# Designing a nanobody against acylphosphatase

The target is acylphosphatase: MKKRLHVLVHGKVQGVNFRWATYEKALQLDLVGWVKNTPDRKVEAIFEGEEEDLEEMLKFVKAGPPASRVRAVGEEFSEPLNKFRDFVIDY

The starting nanobody, with positions numbered sequentially along the chain: QVQLQESGGGLVQAGGSLRLSCAVSGSISNFFAFDWYRQAPGKQRELVASLFSSGNTFYADSVKGRFTITRDNAKNTVYLQMNSLKPEDTAVYYCHAKERATDYGPERNDYWGQGTQVTVSS

Structure prediction before any mutation:
């Protein structure tokens, strides 16, 4: 079942290759959406795809890449918008 | 246009308590997350607490166990309860809110209040 996952990642998460690691994982899982740095030093992302793959993406985001320190993750599953064609890094 | 208005700041003795309020001009249910930030003179603005739409929270180590972020959906208000206040908690406190995510492209999805002063005397 196709779903939408919105995440907001707190911690040492900018300047640690988080967006690129997320982009690579999203492509691996055939997810569409975007990831960006926020002005208040967080990482925000939207993913759409199969629910099982979104659960795997959420696990990846909670762990973070090696240089990161994830302190908290806001997460929300919802119905997909079905407006994304690819996965992009957005700023 | 969403506006955030903080209130409840003031002067308090060390060990005392204050409750800050952040009134939201729109529907509070439109938001994914609320934050309280603070900025002391000569220091960078720092994240103090966050409340996610899921009900999960985050607290900076310096305030964990002393501060509590909550919301009242009926009043469209977010609160920061500050207990066991210390002189180092003296700062301007800012409310920050993030809307639920949208489509592609550049877009504004966050809002800031103008701040409320908290002063803790020893």
């Amino acid at each position: 079942m196709k779903k939408r996952l919105h995440v907001l990642v707190h911690g040492k998460v900018q300047g640690v290759n988080f967006r690129w690691a997320t982009y690579e994982k999203a492509l691996q899982l055939d997810l569409v959406g975007w990831v960006k740095n926020t002005p208040d030093r967080k990482v925000e992302a939207i993913f759409e795809g199969e629910e099982e793959d979104l659960e795997e993406m959420l696990k990846f985001v909670k762990a973070g890449p090696p240089a990161s320190r994830v302190r908290a993750v806001g997460e929300e599953f919802s119905e997909p918008l079905n407006k994304f064609r690819d996965f992009v890094i957005d700023y | 246009q969403v506006q955030l208005q903080e209130s409840g700041g003031g002067l308090v003795q060390a060990g005392g308590s204050l409750r800050l309020s952040c009134a939201v001009s729109g529907s509070i249910s439109n938001f994914f997350a609320f934050d309280w930030y603070r900025q002391a003179p000569g220091k960078q603005r720092e994240l103090v607490a966050s409340l996610f739409s899921s009900g999960n929270t985050f607290y900076a180590d310096s305030v964990k166990g002393r501060f509590t972020i909550t919301r009242d959906n009926a009043k469209n208000t977010v609160y920061l309860q500050m207990n066991s206040l210390k002189p180092e908690d003296t700062a301007v406190y800012y409310c920050h809110a993030k809307e639920r995510a949208t489509d592609y492209g550049p877009e504004r999805n966050d809002y800031w209040g103008q701040g409320t002063q908290v002063t803790v005397s020893s």

All structures and outcomes here are a model's predictions, and none has been tested in the laboratory.

## The target's strands and the loops that face them

What happens with F to K at position 52 and K to I at position 98? The nanobody's F52 rests on target H10, V73 and G74, while its K98 lies against L8 and forms a salt bridge with E44. By the model, this variant is much less likely to bind, and it has no reliable placement on the target. Burying a charge or losing the salt bridge could each be responsible. The starting design remains the current lead.

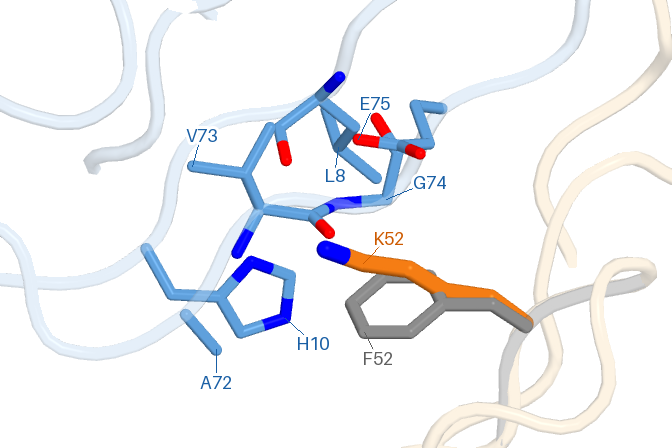
F to K at position 52, overlaid on the earlier pose near target H10, V73 and G74, with the old side chain gray, the new one orange and target residues blue. The close-ups each come from a single predicted structure, whose polar contacts are dashed; the text counts only contacts that most of the models share.

How about F to M at position 32, D to S at 35 and R to N at 100? F32 covers target H6, V7, L8 and G74 to E76. D35 pairs with target K42, though it sits near the like-charged D40, and R100 pairs with target E76. The predicted chance of binding falls sharply, and the pose is uncertain. Giving up a broad aromatic contact and two salt bridges at once probably costs too much.

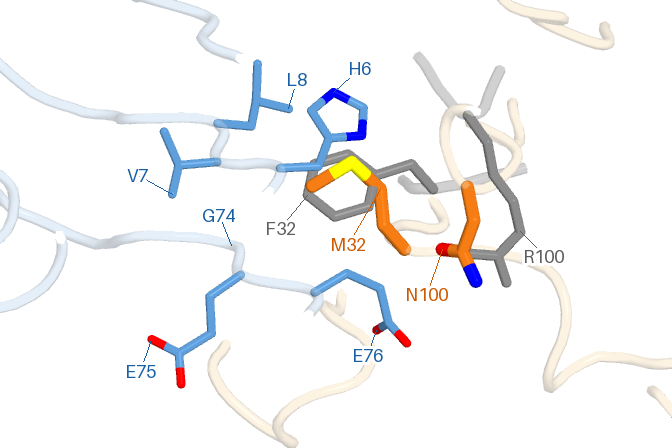
F to M at position 32 and R to N at 100, near target H6, L8 and E76.

Next, what comes of F to L at position 58 with T to F at 102? F58 lies on target H10, R71 and A72, whereas T102 only grazes R4 and L81. The model finds this variant less likely to bind and cannot place it with confidence. The old contacts do not reveal which mutation matters.

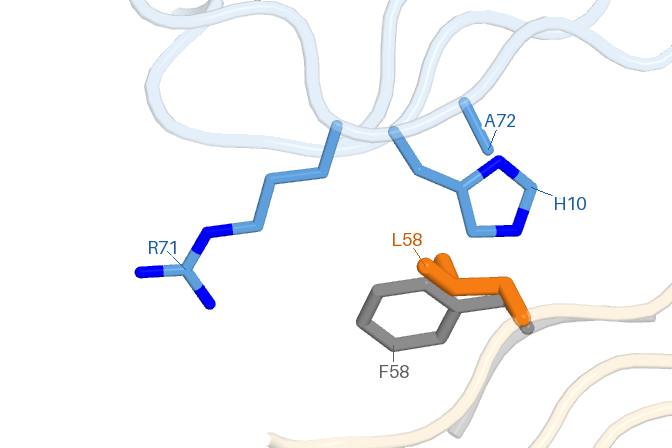
F to L at position 58, beside target H10, R71 and A72.

What about F to L at position 32, S to D at 50 and S to R at 54? F32 spans two target strands, S50 hydrogen-bonds to target H10, and S54 brushes E75. Binding becomes far less likely in the prediction, with no dependable pose. Leucine is hydrophobic but lacks a flat ring, and aspartate adds a charge that may be hard to accommodate.

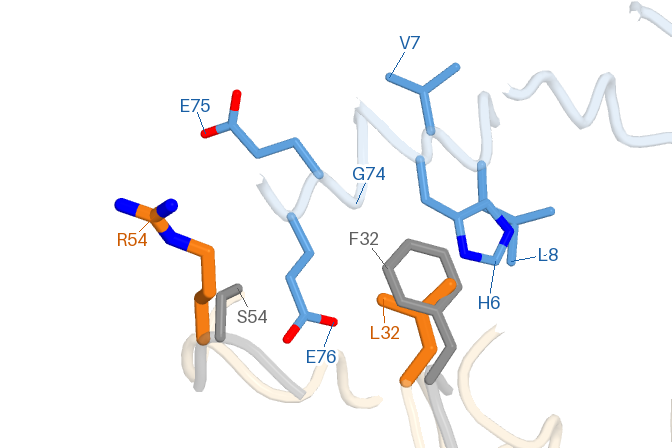
F to L at position 32 and S to R at 54, near target L8, E75 and E76.

How does the nanobody respond to F to Q at position 32, F to M at 58 and T to F at 102? The two original rings cover the target around L8 and H10, and T102 makes only glancing contact. This variant is much less likely to bind, by the model, which settles on no clear arrangement. Polar glutamine may be a poor cover for target L8.

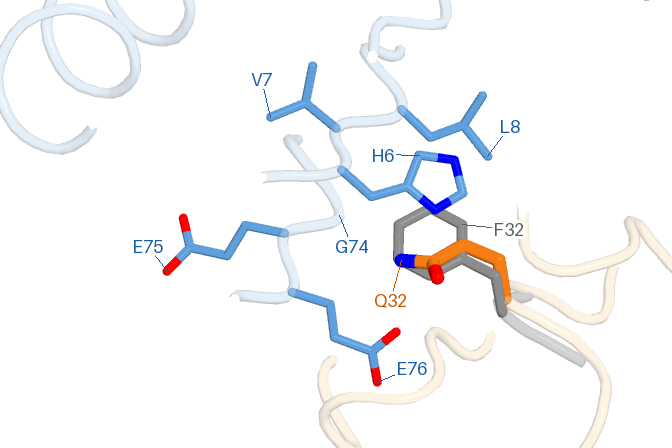
F to Q at position 32, overlaid on the earlier pose by target H6, V7 and L8.

And if the mutations are F to L at position 32, A to W at 33 and D to K at 103? F32 sits on target L8, which A33 just reaches, and D103 forms a salt bridge with target K83. The model rates binding far less likely and offers no trustworthy pose. Besides the lost ring, tryptophan may crowd the strand, and lysine could repel K83.

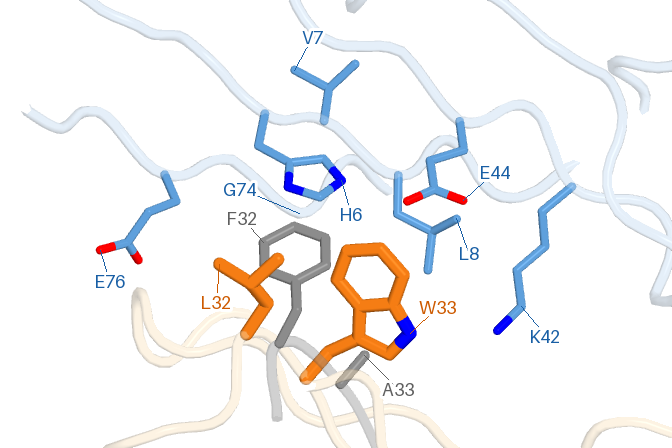
F to L at position 32 and A to W at 33, near target H6, L8 and E44.

What follows from F to R at position 32, S to R at 54 and D to N at 103? F32 and S54 both lie by the target's acidic E75, and D103 pairs with K83. The variant comes out much less likely to bind, its modelled position unresolved. Any attraction between arginine and the nearby acids apparently fails to offset the lost ring and salt bridge.

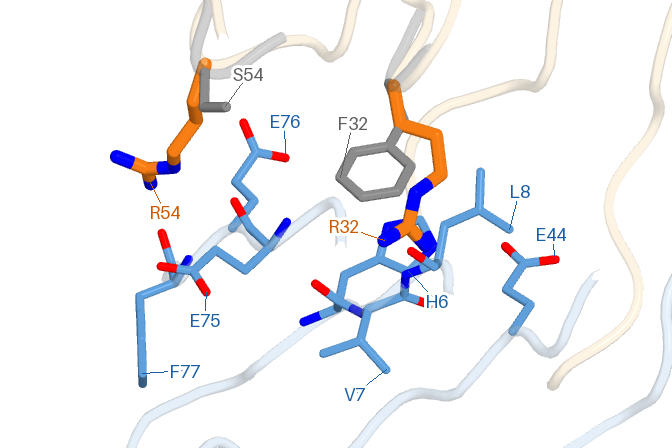
F to R at position 32 and S to R at 54, overlaid on the earlier pose near target L8, E75 and E76.

What is the effect of S to Y at position 54, R to H at 100 and E to D at 107? S54 skims target E75, R100 pairs with E76, and E107 has no lasting contact. The model judges binding far less likely and finds no convincing fit. Histidine, shorter and mostly neutral, probably cannot keep the salt bridge, though tyrosine's bulk could also interfere. The starting design is still the current lead.

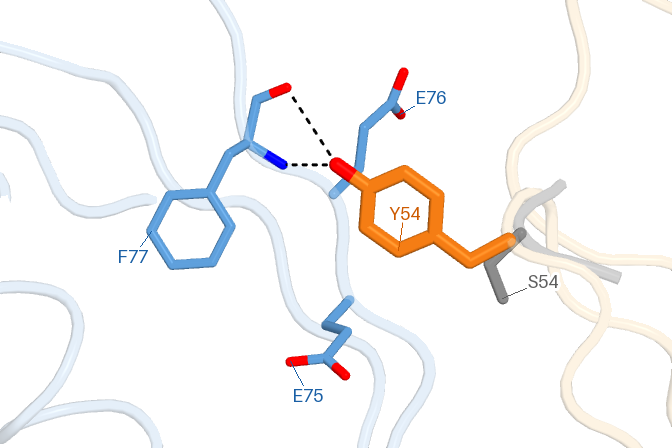
S to Y at position 54, beside target E75, E76 and F77.

## CDR3 and the surface around target W34

How does the design fare with A to L at position 33, Y to A at 104 and G to Y at 105? A33 hardly reaches target L8, Y104 leans on F84, and G105 has no regular partner. By the model, it is about as likely to bind as the current lead, which stays.

L33 now presses on target L8. A104 still meets F84 and adds a backbone hydrogen bond to W34. Y105 settles against target W34, F84 and Y91, and P106 also engages W34 and Y91. Meanwhile, A101 leaves target I46, and Y37 trades packing on target D40 for a hydrogen bond to K42. Gains and losses may roughly cancel.

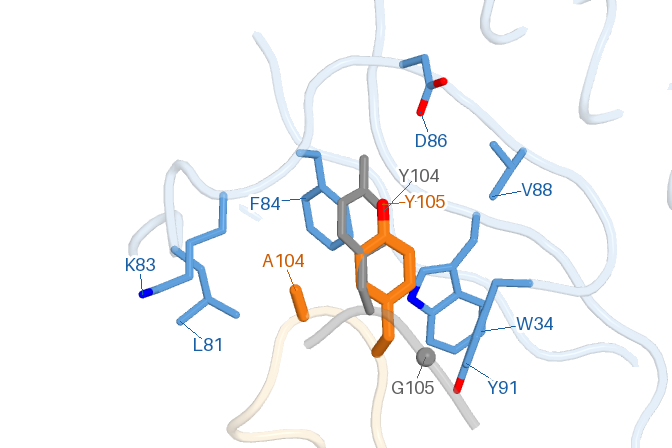
Y to A at position 104 and G to Y at 105 near target W34, F84 and Y91, with the old binder overlaid on the new pose.

What if G to Y at position 105 comes with K to Y at 98? G105 has no persistent contact, while K98 touches target L8 and pairs with E44. This variant is much more likely to bind, by the model, and becomes the current lead.

Y98 keeps the contact with target L8, packs against T38, and hydrogen-bonds to T38 and D40. Y105 lies among target W34, F84, V88 and Y91. The backbones of Y104 and P106 bond to target W34 and Y91 respectively, although A101 leaves I46. Tyrosine plausibly suits position 98 because its ring covers a nonpolar spot while its hydroxyl reaches polar neighbors. Neither mutation is tested alone, so the credit belongs to the pair.

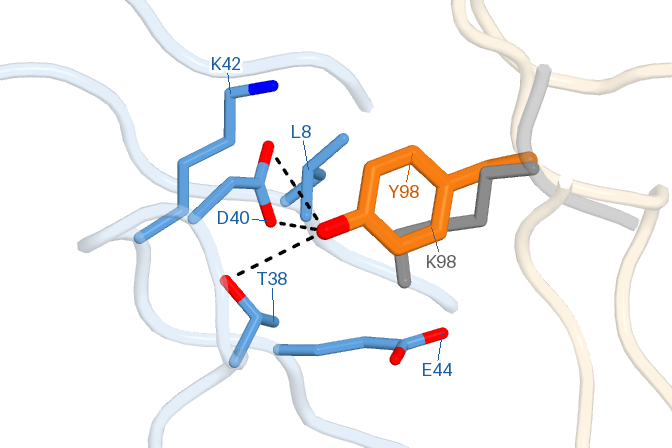
K to Y at position 98, among target L8, T38, D40 and E44.

What do H to N at position 96, D to Q at 103 and Y to I at 105 do to this lead? H96 lightly touches target D40 and K42, D103 now only skirts R4 and L81, and Y105 occupies the aromatic patch around W34. The model makes the variant less likely to bind, so it is set aside.

N96 grazes target D40, Q103 meets K83, and I105 touches W34 and D90 but misses F84, V88 and Y91. Despite some new contacts elsewhere, P106 loses its bond to target Y91 and Y98 its packing on T38. These shifts may together loosen CDR3.

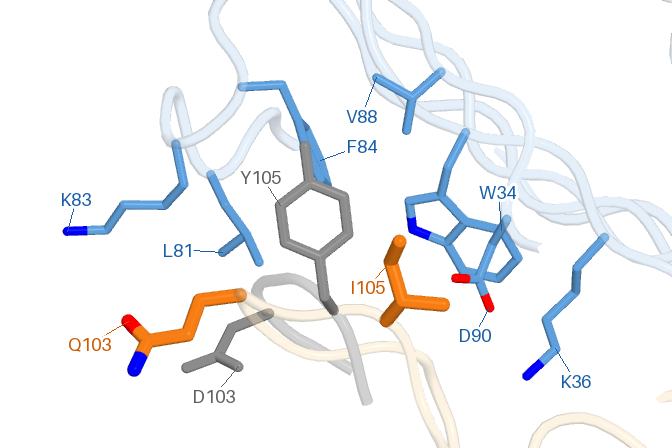
Y to I at position 105 and D to Q at 103, near target W34, K83, F84 and D90.

Where do A to L at position 101, D to E at 103 and Y to G at 105 leave the design? A101 just meets target R4 and H6, D103 is peripheral, and Y105 covers W34 and its neighbors. The predicted likelihood of binding is essentially unchanged, and the current lead stands.

G105 scarcely contacts the target, E103 stays peripheral, and the backbone bonds to W34 and Y91 disappear. L101, however, packs against target H6, W34 and I46 and bonds to R4 through its backbone. Leucine may compensate by covering W34 from another position, and the ring at 105 appears replaceable in this setting.

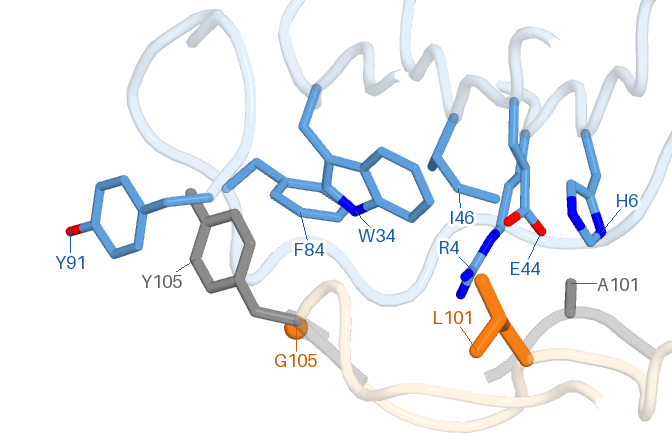
A to L at position 101 and Y to G at 105, around target H6, W34 and I46.

## The region of target D40 and the rim of the interface

What results from D to Y at position 35, Y to W at 98 and Y to W at 104? D35 pairs with target K42, Y98 hydrogen-bonds to T38 and D40, and Y104 rests on K83 and F84. The model considers this variant far less likely to bind and cannot dock it reliably. Larger rings may overfill the space near target K42 while giving up its salt bridge and the bonds from Y98's hydroxyl.

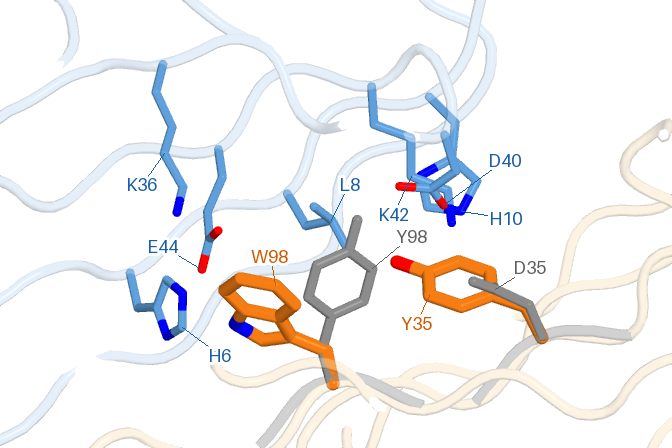
Y to W at position 98 and D to Y at 35, overlaid on the earlier pose near target L8, D40 and K42.

How about S to P at position 53, T to L at 102 and D to E at 103? In the current lead all three make only slight contact: S53 with target E76, T102 with L81, and D103 with R4 and L81. Binding is more likely, by the model, and this variant takes over as the current lead.

P53 packs against target E76, while L102 and E103 remain marginal. A101 regains target I46 and N109 adds a hydrogen bond to K36, though F32 loses its packing on G74 and R100 its packing on E76. Proline may steady CDR2, but the contacts only partly explain the gain.

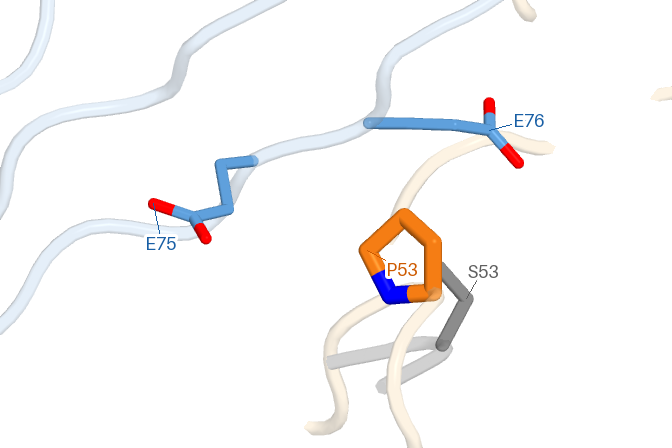
S to P at position 53, beside target E75 and E76.

What happens with F to T at position 32, D to W at 35 and F to L at 58? F32 still covers target H6 to L8, D35 pairs with K42, and F58 lies on R71 and A72. The modelled chance of binding drops steeply, with no secure pose. Threonine is probably too small to replace the ring, and tryptophan cannot form the salt bridge.

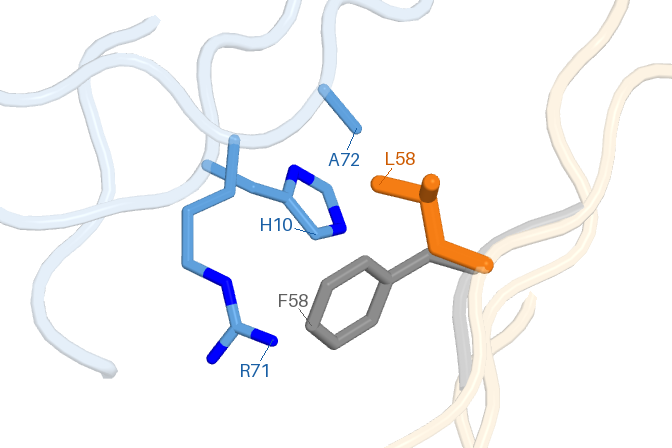
F to L at position 58, overlaid on the earlier pose near target H10, R71 and A72.

And with F to R at position 32, Y to F at 98 and N to Y at 109? F32 and Y98 share target L8, Y98 bonds to T38 and D40, and N109 bonds to K36 and E44. This variant is much less likely to bind in the model, and its placement is doubtful. Losing the hydroxyl at 98 may matter, but so may the charge at 32 or the bulk at 109.

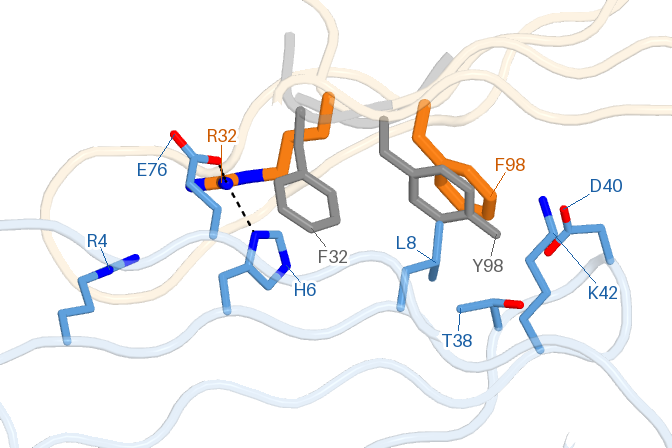
F to R at position 32 and Y to F at 98, near target L8, T38 and D40.

What comes of F to L at position 58, Y to V at 104 and D to W at 110? F58 touches target R71 and A72. Y104 rests on target F84 and hydrogen-bonds to W34 and D86, and D110 sits near the like-charged target D40. The model finds the variant more likely to bind, making it the current lead.

L58 fits against target H10 and A72. V104 keeps the backbone bond to W34 and packs against K83 and F84, while W110 lies on target P39. On the other side of the balance, Y105 leaves target V88 and K64 approaches the like-charged R71. Exchanging a repelling acid for a ring that covers proline is a plausible benefit, though it is not isolated. Leucine is evidently tolerated at 58 here, so its earlier setbacks may stem from the accompanying mutations.

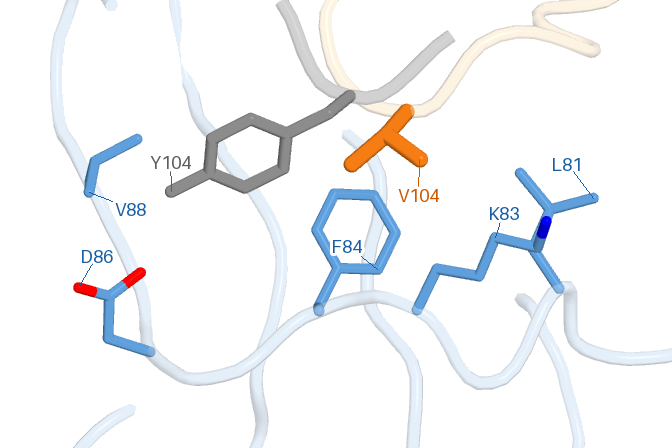
Y to V at position 104, near target K83, F84 and D86.

How does this lead respond to F to L at position 32, D to K at 35 and Y to E at 105? F32 covers the strands around target L8, D35 pairs with K42, and Y105 lies on W34, F84 and Y91. By the model, binding is far less likely, and no pose is well supported. Lysine could repel K42, glutamate is a poor match for an aromatic patch, and the ring at 32 is gone again. The current lead is retained.

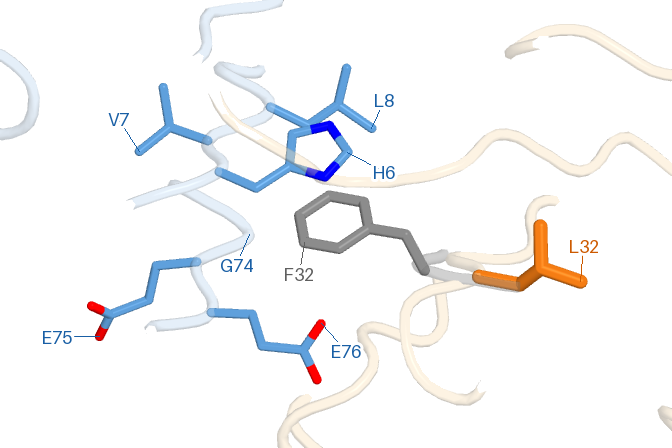
F to L at position 32, overlaid on the earlier pose near target H6, L8 and E76.

## The whole interface

The best design carries P53, L58, Y98, L102, E103, V104, Y105 and W110. The model places it confidently and finds it much more likely to bind than the starting nanobody.

Its sequence is: QVQLQESGGGLVQAGGSLRLSCAVSGSISNFFAFDWYRQAPGKQRELVASLFPSGNTLYADSVKGRFTITRDNAKNTVYLQMNSLKPEDTAVYYCHAYERALEVYPERNWYWGQGTQVTVSS

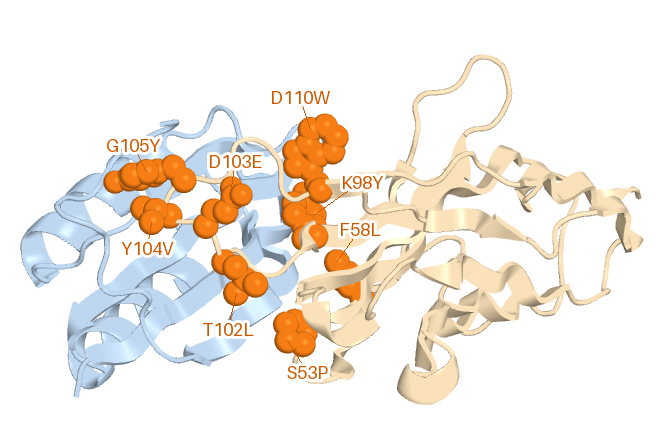
The final complex, with the target pale blue, the nanobody pale orange and side chains that differ from the start as orange spheres.

On the target's strands, the predictions favor keeping the nanobody's F32 over H6, V7 and L8, with F52 and a hydrophobic residue at 58 around H10 and A72. They favor tyrosine at 98, which covers target L8 and hydrogen-bonds to T38 and D40. They also favor keeping the polar pairings of nanobody D35 with target K42, R100 with E76, S50 with H10, and N109 with K36 and E44.

Around target W34, the favored CDR3 offers nonpolar cover, from tyrosine at 105 or possibly leucine at 101. Position 104 needs no ring, since valine keeps both the backbone bond to W34 and the contact with F84. At the rim, proline at 53 against target E76 and tryptophan at 110 against P39 each belong to a favored combination.

The predictions argue against replacing F32 or D35, putting charges on the nonpolar patches, and crowding the space by target K42. Every variant that changes F32 or D35 is much less likely to bind, by the model, but each carries other mutations too, so these cautions rest on recurring patterns and not on isolated tests.